User: The target is a ribosomal subunit interface protein from Chitinophagaceae, possibly just one domain of it.

Its sequence is: MNINIQSLDFTASTELNEFVNEKVSRLGRYLDNIISYDITLKLEKSATRENKIADIRLVIPGNDLLASAQADSFEKATAEAVEALERQIEKLKSKSAY

My starting binder is this nanobody: QLQLQESGPGLVKPSETLSLTCTVSGGSSNLKVYAWGWIRQPPGKGLEWIGHIFGGRRTSYEPSLENRVTISVDTSKNQFSLKLSSVTAADTAVYYCARFLGRGDFDHRGQGTLVTVSS

In silico complex, binder last:
């Protein structure tokens, strides 16, 4: 399992990195050909508290699946991006003959 | 509501650079979030994915176009752009900007703009 987490312009805590790793790894239950999980955590310059962004790229043979979310915590942004990827995986499987 | 609008010249001379801008407005329009990019439809043919930029940083391009294409973002104007160099008649198409969920898979696009490559 190849999970790559990058945090831009801040240092993510051990607990945050573990949360993100655990949350995105669950996608492997739904899709067994994931080559890598590329996650970028970043802060948006904003006056609002909803300034945490999680970008997730699932690398699969022949394509990537992409999701982003913005929330008031990195944990929530990650969870929302993962939910978006779950929906994309579901769509991908419904189009596949085999 | 997310809205995308293409702009740029509709006529480009062979060997020159095709240059288009997409202006993005409405909800979920942060160009540092999501994947933003371009597709085109040559006359009488299907849609062709050109490329996209993910998270405002990671570019991905169609391999056959990779050496001629650049996609970039201007966050101050909330615009992203396409530059396609050394055009020929084969590059004549309707060009659409779009928000992507994966290579060639989009959930929003603009109305499209015809670009003709002609002497």
């Amino acid at each position: 399992m190849n999970i790559n987490i990058q945090s831009l312009d801040f240092t993510a805590s051990t607990e945050l990195n573990e949360f993100v790793n655990e949350k995105v790894s669950r996608l492997g239950r739904y899709l067994d050909n994931i080559i890598s999980y590329d996650i970028t955590l970043k802060l948006e310059k904003s006056a609002t508290r909803e300034n945490k962004i999680a970008d997730i790229r699932l690398v699969i043979p022949g394509n990537d699946l992409l999701a982003s979310a913005q929330a008031d915590s990195f944990e929530k942004a990650t969870a929302e991006a993962v939910e978006a990827l779950e929906r994309q995986i579901e769509k991908l499987k419904s189009k596949s003959a085999y | 509501q997310l809205q995308l609008q293409e702009s740029g010249p509709g006529l480009v001379k062979p060997s020159e650079t095709l240059s288009l801008t997409c202006t993005v407005s409405g909800g979920s329009s942060n160009l540092k979030v999501y994947a933003w990019g371009w597709i085109r439809q040559p006359p009488g043919k299907g849609l062709e994915w050109i490329g996209h930029i993910f998270g405002g940083r990671r570019t991905s391009y169609e391999p056959s176009l990779e050496n001629r294409v650049t996609i970039s973002v201007d966050t101050s104007k909330n615009q992203f752009s396409l530059k396609l160099s050394s055009v020929t008649a084969a590059d004549t198409a309707v060009y659409y900007c779009a928000r992507f969920l994966g290579r060639g898979d989009f959930d929003h696009r603009g109305q499209g703009t015809l670009v003709t490559v002609s002497s």

Where is the site?

Advisor: It spans several target strands, nearby loops and a helix. All structures and binding effects here come from assessing computer-built interfaces, not from measurement. Numbering runs sequentially along each chain, without an antibody scheme.

User: Call the best design so far the baseline. I need a binder at least that good. Does serine in place of Asn30, with isoleucine in place of Leu101, clear that bar?

Advisor: Yes, it is predicted to match the baseline, which stays. In CDR3, Ile101 keeps the backbone hydrogen bond with target Leu66 and adds contact with target Gln88. In CDR1, Asn30 grazes target Glu44 and Gln70, while serine brushes only Glu44.

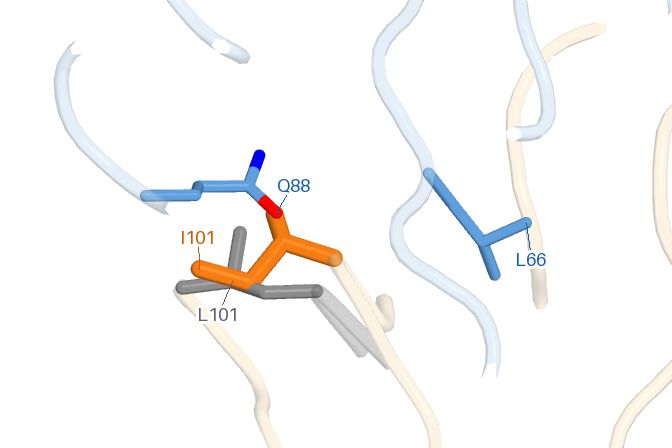
Isoleucine in place of Leu101 near target Leu66 and Gln88, with the old side chain gray, the new one orange and target residues blue. The close-ups each come from a single predicted structure, whose polar contacts are dashed; only those that persist from model to model count as bonds in the text.

User: Does the variant with serine in place of Phe54 bind more tightly?

Advisor: No, predicted binding is far weaker. This CDR2 ring rests against the target's Asp55, Ile56, Arg57 and Leu66. The variant cannot be placed reliably, but serine is probably too small and polar to cover that patch.

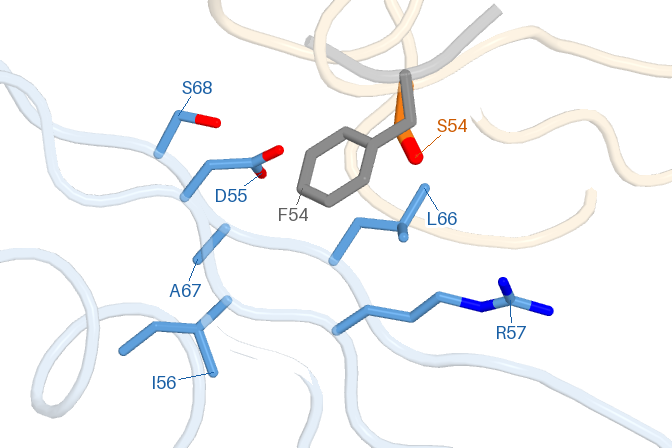
Serine in place of Phe54, near target Asp55, Ile56, Arg57 and Leu66.

User: Were the binder to carry tryptophan in place of Phe54, how would it fare?

Advisor: Likely worse than the baseline. Its contacts are uncertain; tryptophan stays aromatic, but its larger ring system may fit the same strand surface poorly.

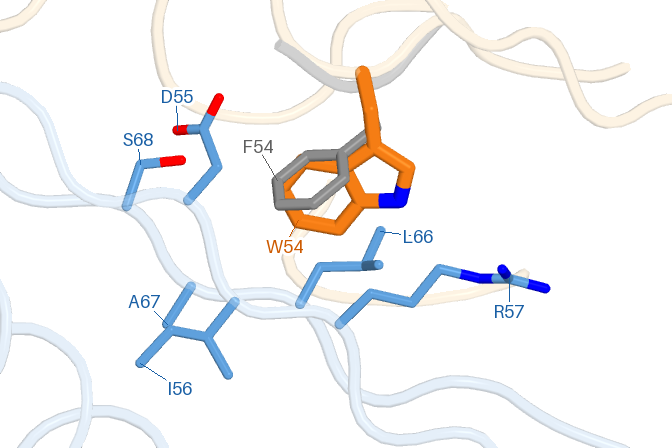
Tryptophan in place of Phe54, overlaid on the earlier pose near target Asp55, Arg57 and Leu66.

User: Does isoleucine in place of Tyr34, with valine in place of Arg58, at least match the baseline?

Advisor: No, it is predicted to fall short. Binder Tyr34 lies against target Ser68 and makes a backbone hydrogen bond to it, while binder Arg58 touches target Arg57 despite their like charges. Lost packing may outweigh any relief from repulsion, but the new arrangement is unclear and neither substitution is isolated.

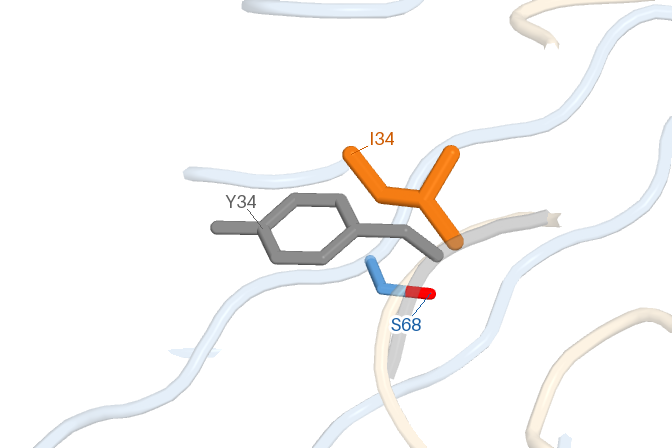
Isoleucine in place of Tyr34, beside target Ser68.

User: Does histidine in place of Gly55 tighten binding?

Advisor: No, modelled binding is far weaker. Gly55 in CDR2 hydrogen-bonds through its backbone to target Lys42. No dependable structure emerges for histidine, but such a close approach may leave no room for its ring.

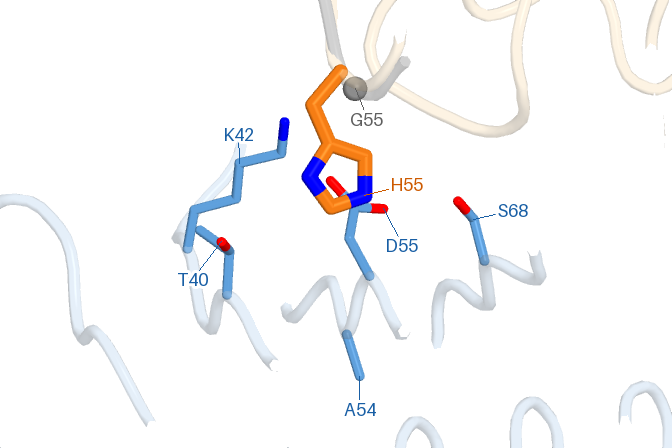
Histidine in place of Gly55, overlaid on the earlier pose near target Thr40, Lys42 and Asp55.

User: How would proline in place of Tyr34, with glycine in place of Arg103, fare?

Advisor: Likely far worse. The original residues make backbone hydrogen bonds to target Ser68 and Asn63, respectively. Proline lacks a backbone amide hydrogen and glycine could loosen CDR3, so either might be responsible; the variant's geometry is unresolved.

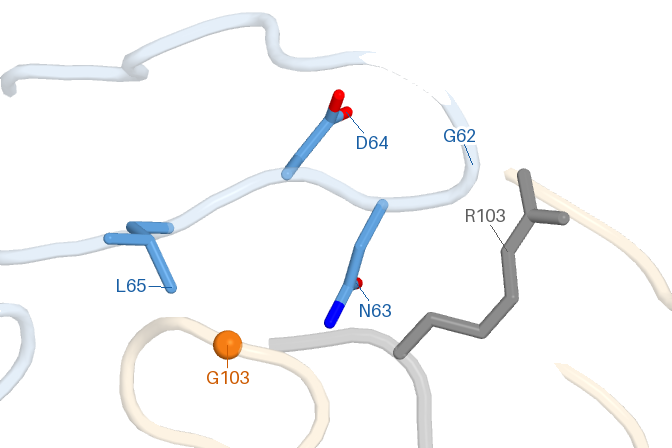
Glycine in place of Arg103, overlaid on the earlier pose near target Gly62 through Leu65.

User: Does valine in place of Phe54 clear the bar?

Advisor: No, it is expected to fall far short. Valine's placement is uncertain, but it probably cannot span the ring's patch from target Asp55 to Leu66. Being hydrophobic seems insufficient here.

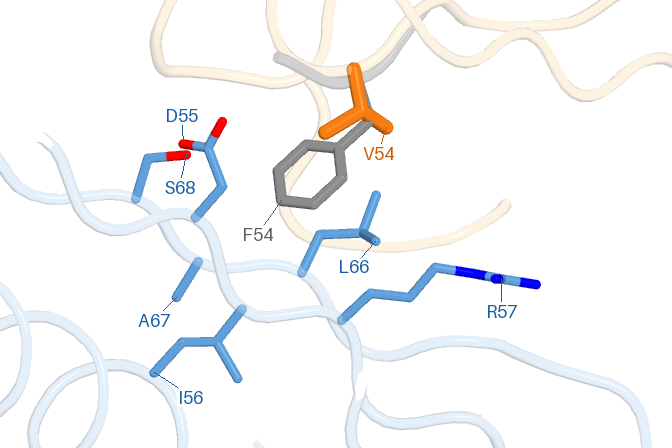
Valine in place of Phe54, overlaid on the earlier pose near target Asp55, Arg57 and Leu66.

User: Does isoleucine in place of Leu101, on its own, give tighter binding?

Advisor: Yes, predicted binding is tighter, and this becomes the baseline. The backbone bond with target Leu66 persists, and isoleucine, branching nearer the backbone, meets Gln88 on the target helix. The gain comes despite binder Asp105 losing its salt bridge to target Lys91. It also suggests that serine at binder position 30 offset the benefit earlier.

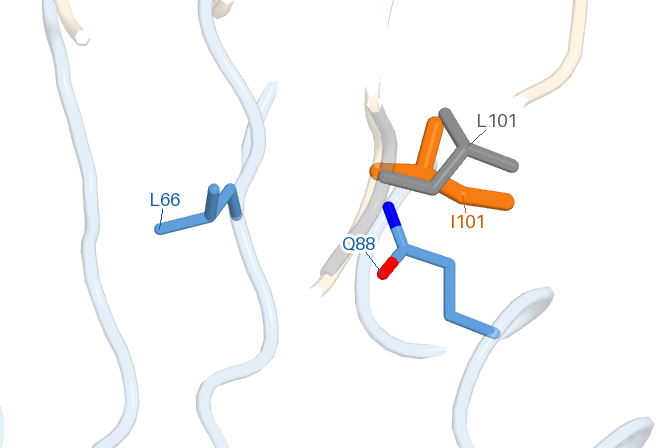
Isoleucine in place of Leu101, near target Leu66 and Gln88.

User: Were this baseline to carry proline in place of Phe106, how would it fare?

Advisor: Likely far worse. Contacts don't explain it: binder Phe106 makes no lasting contact with the target, and the variant has no trustworthy placement. Proline may distort CDR3 or remove support that the ring gives it.

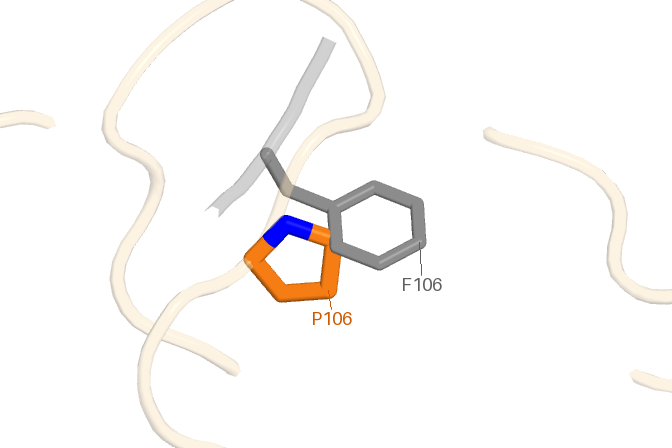
Proline in place of Phe106, with no target residue close enough to draw.

User: Is tryptophan in place of Phe54, with methionine in place of Ile101, at least as good as the baseline?

Advisor: No, it falls far short in the prediction. The pair puts at risk both Phe54's patch, which in this baseline includes target Ala67, and Ile101's contact with target Gln88. The new contacts are unknown, though this tryptophan was already unfavorable in the starting design.

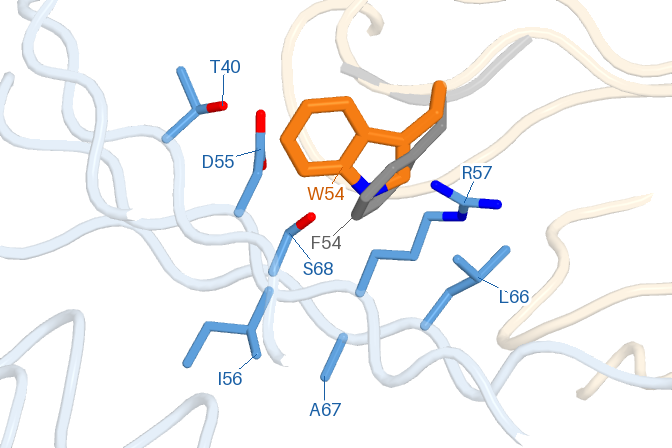
Tryptophan in place of Phe54, overlaid on the earlier pose near target Asp55, Leu66 and Ala67.

User: Does methionine in place of Ile101 alone bind more tightly?

Advisor: No, computed binding is weaker. The flexible methionine keeps the backbone bond with target Leu66 but loses target Gln88, and binder Arg57 leaves target Leu8. Binder Asp105 regains its salt bridge with target Lys91, so the packing appears to matter more than that charge pair.

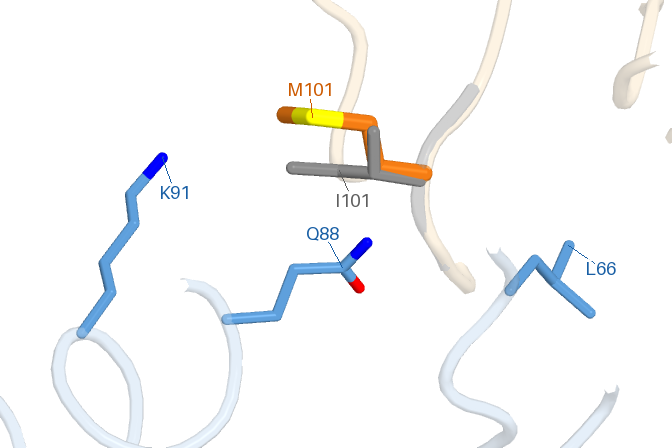
Methionine in place of Ile101, near target Leu66, Gln88 and Lys91.

User: How would arginine in place of Lys32, with tyrosine in place of Arg58, fare?

Advisor: Likely worse than the baseline. Arg32 in CDR1 keeps the backbone hydrogen bond to target Lys42 and adds a salt bridge with target Glu44. Tyr58 in CDR2 trades the like-charge contact with target Arg57 for a hydrogen bond to target Gln6. Both look attractive, so the contacts don't readily explain the result.

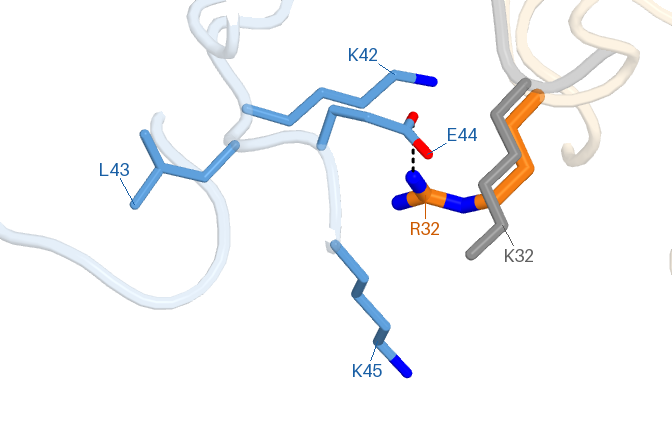
Arginine in place of Lys32, near target Lys42 and Glu44.

User: Does tyrosine in place of Phe54 meet the bar?

Advisor: No, it is predicted to miss by a wide margin. Tyrosine adds only a hydroxyl, which might be crowded or buried without a partner where phenylalanine meets the target strands. The modelled arrangement is too uncertain to tell.

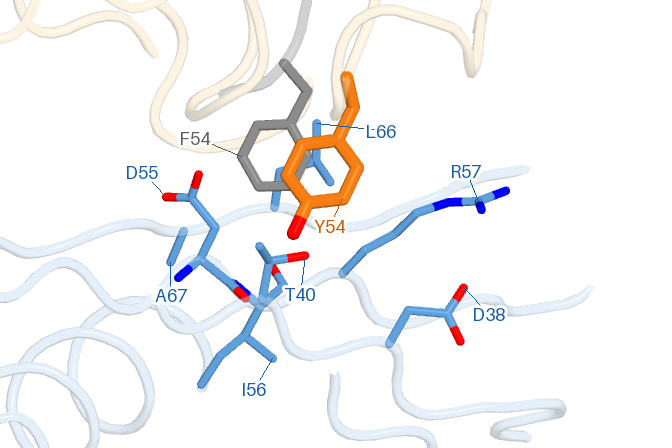
Tyrosine in place of Phe54, near target Asp38, Thr40, Asp55 and Leu66.

User: With Ile101 present, does serine in place of Phe54 tighten binding?

Advisor: No, predicted binding is again far weaker, with no settled geometry. Ile101 apparently cannot make up for losing the ring's contact with the target strands.

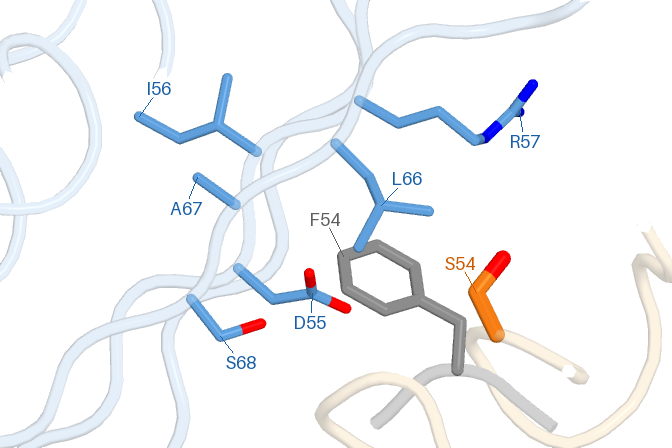
Serine in place of Phe54, near target Asp55, Arg57, Leu66 and Ala67.

User: And how would threonine in place of Phe54 fare?

Advisor: Likely far worse. Its contacts cannot be assigned, but like the similarly shaped valine, it probably leaves much of the ring's patch uncovered.

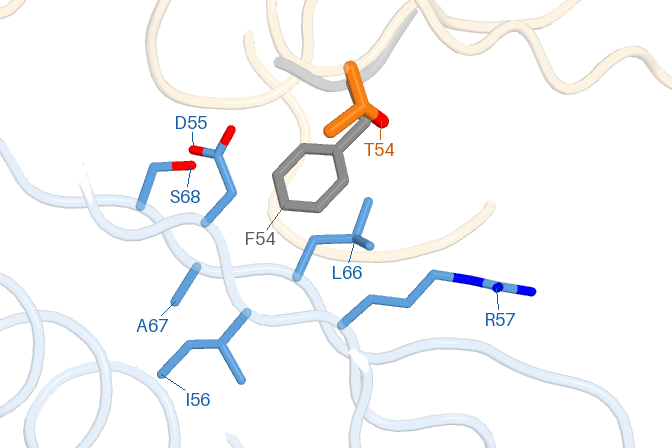
Threonine in place of Phe54, overlaid on the earlier pose near target Asp55, Arg57 and Leu66.

User: Does threonine in place of Val33, with tryptophan in place of Ile101, clear the bar?

Advisor: Yes, it is predicted to surpass it by far and becomes the baseline. Where Val33 in CDR1 leaned on target Ile53, threonine, similar in size but bearing a hydroxyl, hydrogen-bonds to target Asp55 and Ser68. Trp101 retains the backbone bond with target Leu66 and the contact with Gln88, and its broad ring also reaches target Leu65 and Lys91. Binder Asp105 gains a salt bridge with target Lys95. The substitutions come together, so neither can be credited alone.

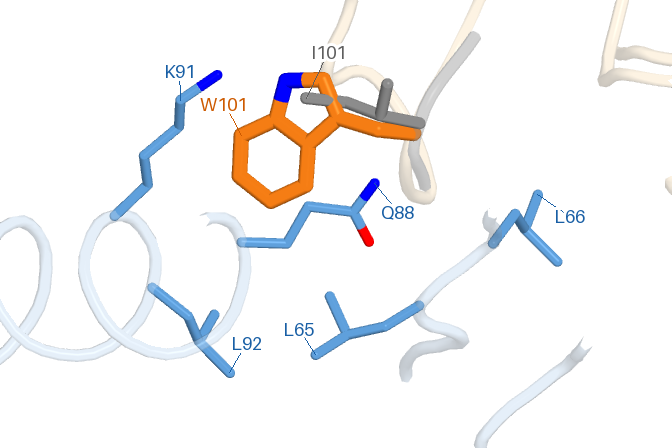
Tryptophan in place of Ile101, near target Leu65, Leu66, Gln88, Lys91 and Leu92.

User: Does asparagine in place of binder Arg57, with asparagine in place of Gly102, bind more tightly than that?

Advisor: No, modelled binding is far weaker. Gly102 only skims target Asn63, Asp64 and Leu66, whereas Asn102 hydrogen-bonds to Asn63. However, the shorter Asn57 gives up arginine's contact with target Leu8. Binder Thr33 also swaps its hydrogen bonds for contact with target Ile53, and binder Phe54 loses target Arg57, suggesting a wider shift that either substitution could cause.

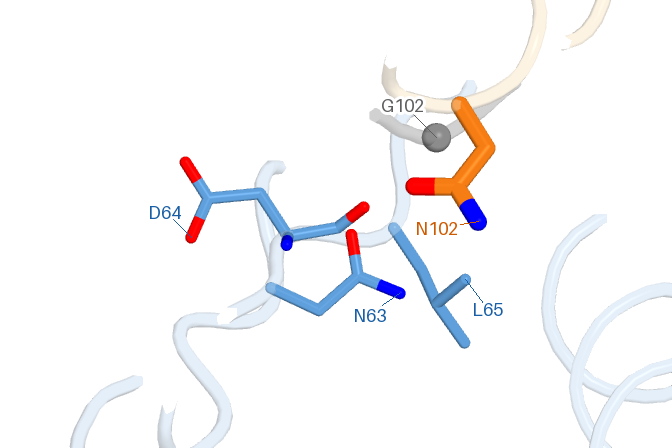
Asparagine in place of Gly102, near target Asn63, Asp64 and Leu65.

User: Which design is best overall?

Advisor: The one with threonine in place of Val33 and tryptophan in place of the original Leu101. It is predicted to bind far better than the start, with moderate confidence in its interface.

Its sequence is: QLQLQESGPGLVKPSETLSLTCTVSGGSSNLKTYAWGWIRQPPGKGLEWIGHIFGGRRTSYEPSLENRVTISVDTSKNQFSLKLSSVTAADTAVYYCARFWGRGDFDHRGQGTLVTVSS

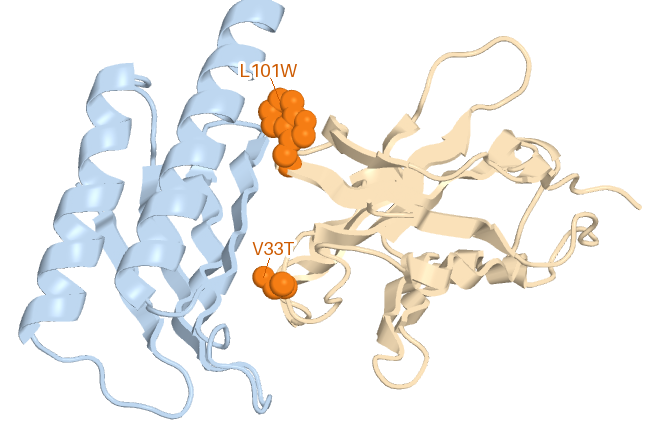
The whole final complex, with the target pale blue, the binder pale orange and side chains that differ from the start as orange spheres.

User: What does this target want from a binder?

Advisor: The predictions favor phenylalanine at binder position 54, lying across target Asp55, Ile56, Arg57 and Leu66; every smaller, larger or more polar replacement tried does worse. At 101 they favor a hydrophobic side chain that reaches target Gln88 while the backbone bonds to Leu66. Isoleucine does so, and the best result pairs tryptophan there with a small hydrogen-bonding threonine at 33.

Around these, the favored design keeps backbone hydrogen bonds from binder Lys32 and Gly55 to target Lys42, Tyr34 to target Ser68, and Arg103 to target Asn63. Binder Asn30 hydrogen-bonds to target Glu44, His52 rests on target Leu66, Arg57 touches target Leu8, and Asp105 pairs with target Lys95.

The predictions argue against histidine at binder position 55, methionine at 101 and proline at 106. The substitutions at 32, 34, 57, 58, 102 and 103 lose in pairs, so their separate effects remain unknown. An added salt bridge or hydrogen bond does not ensure a predicted gain, especially when existing packing is lost.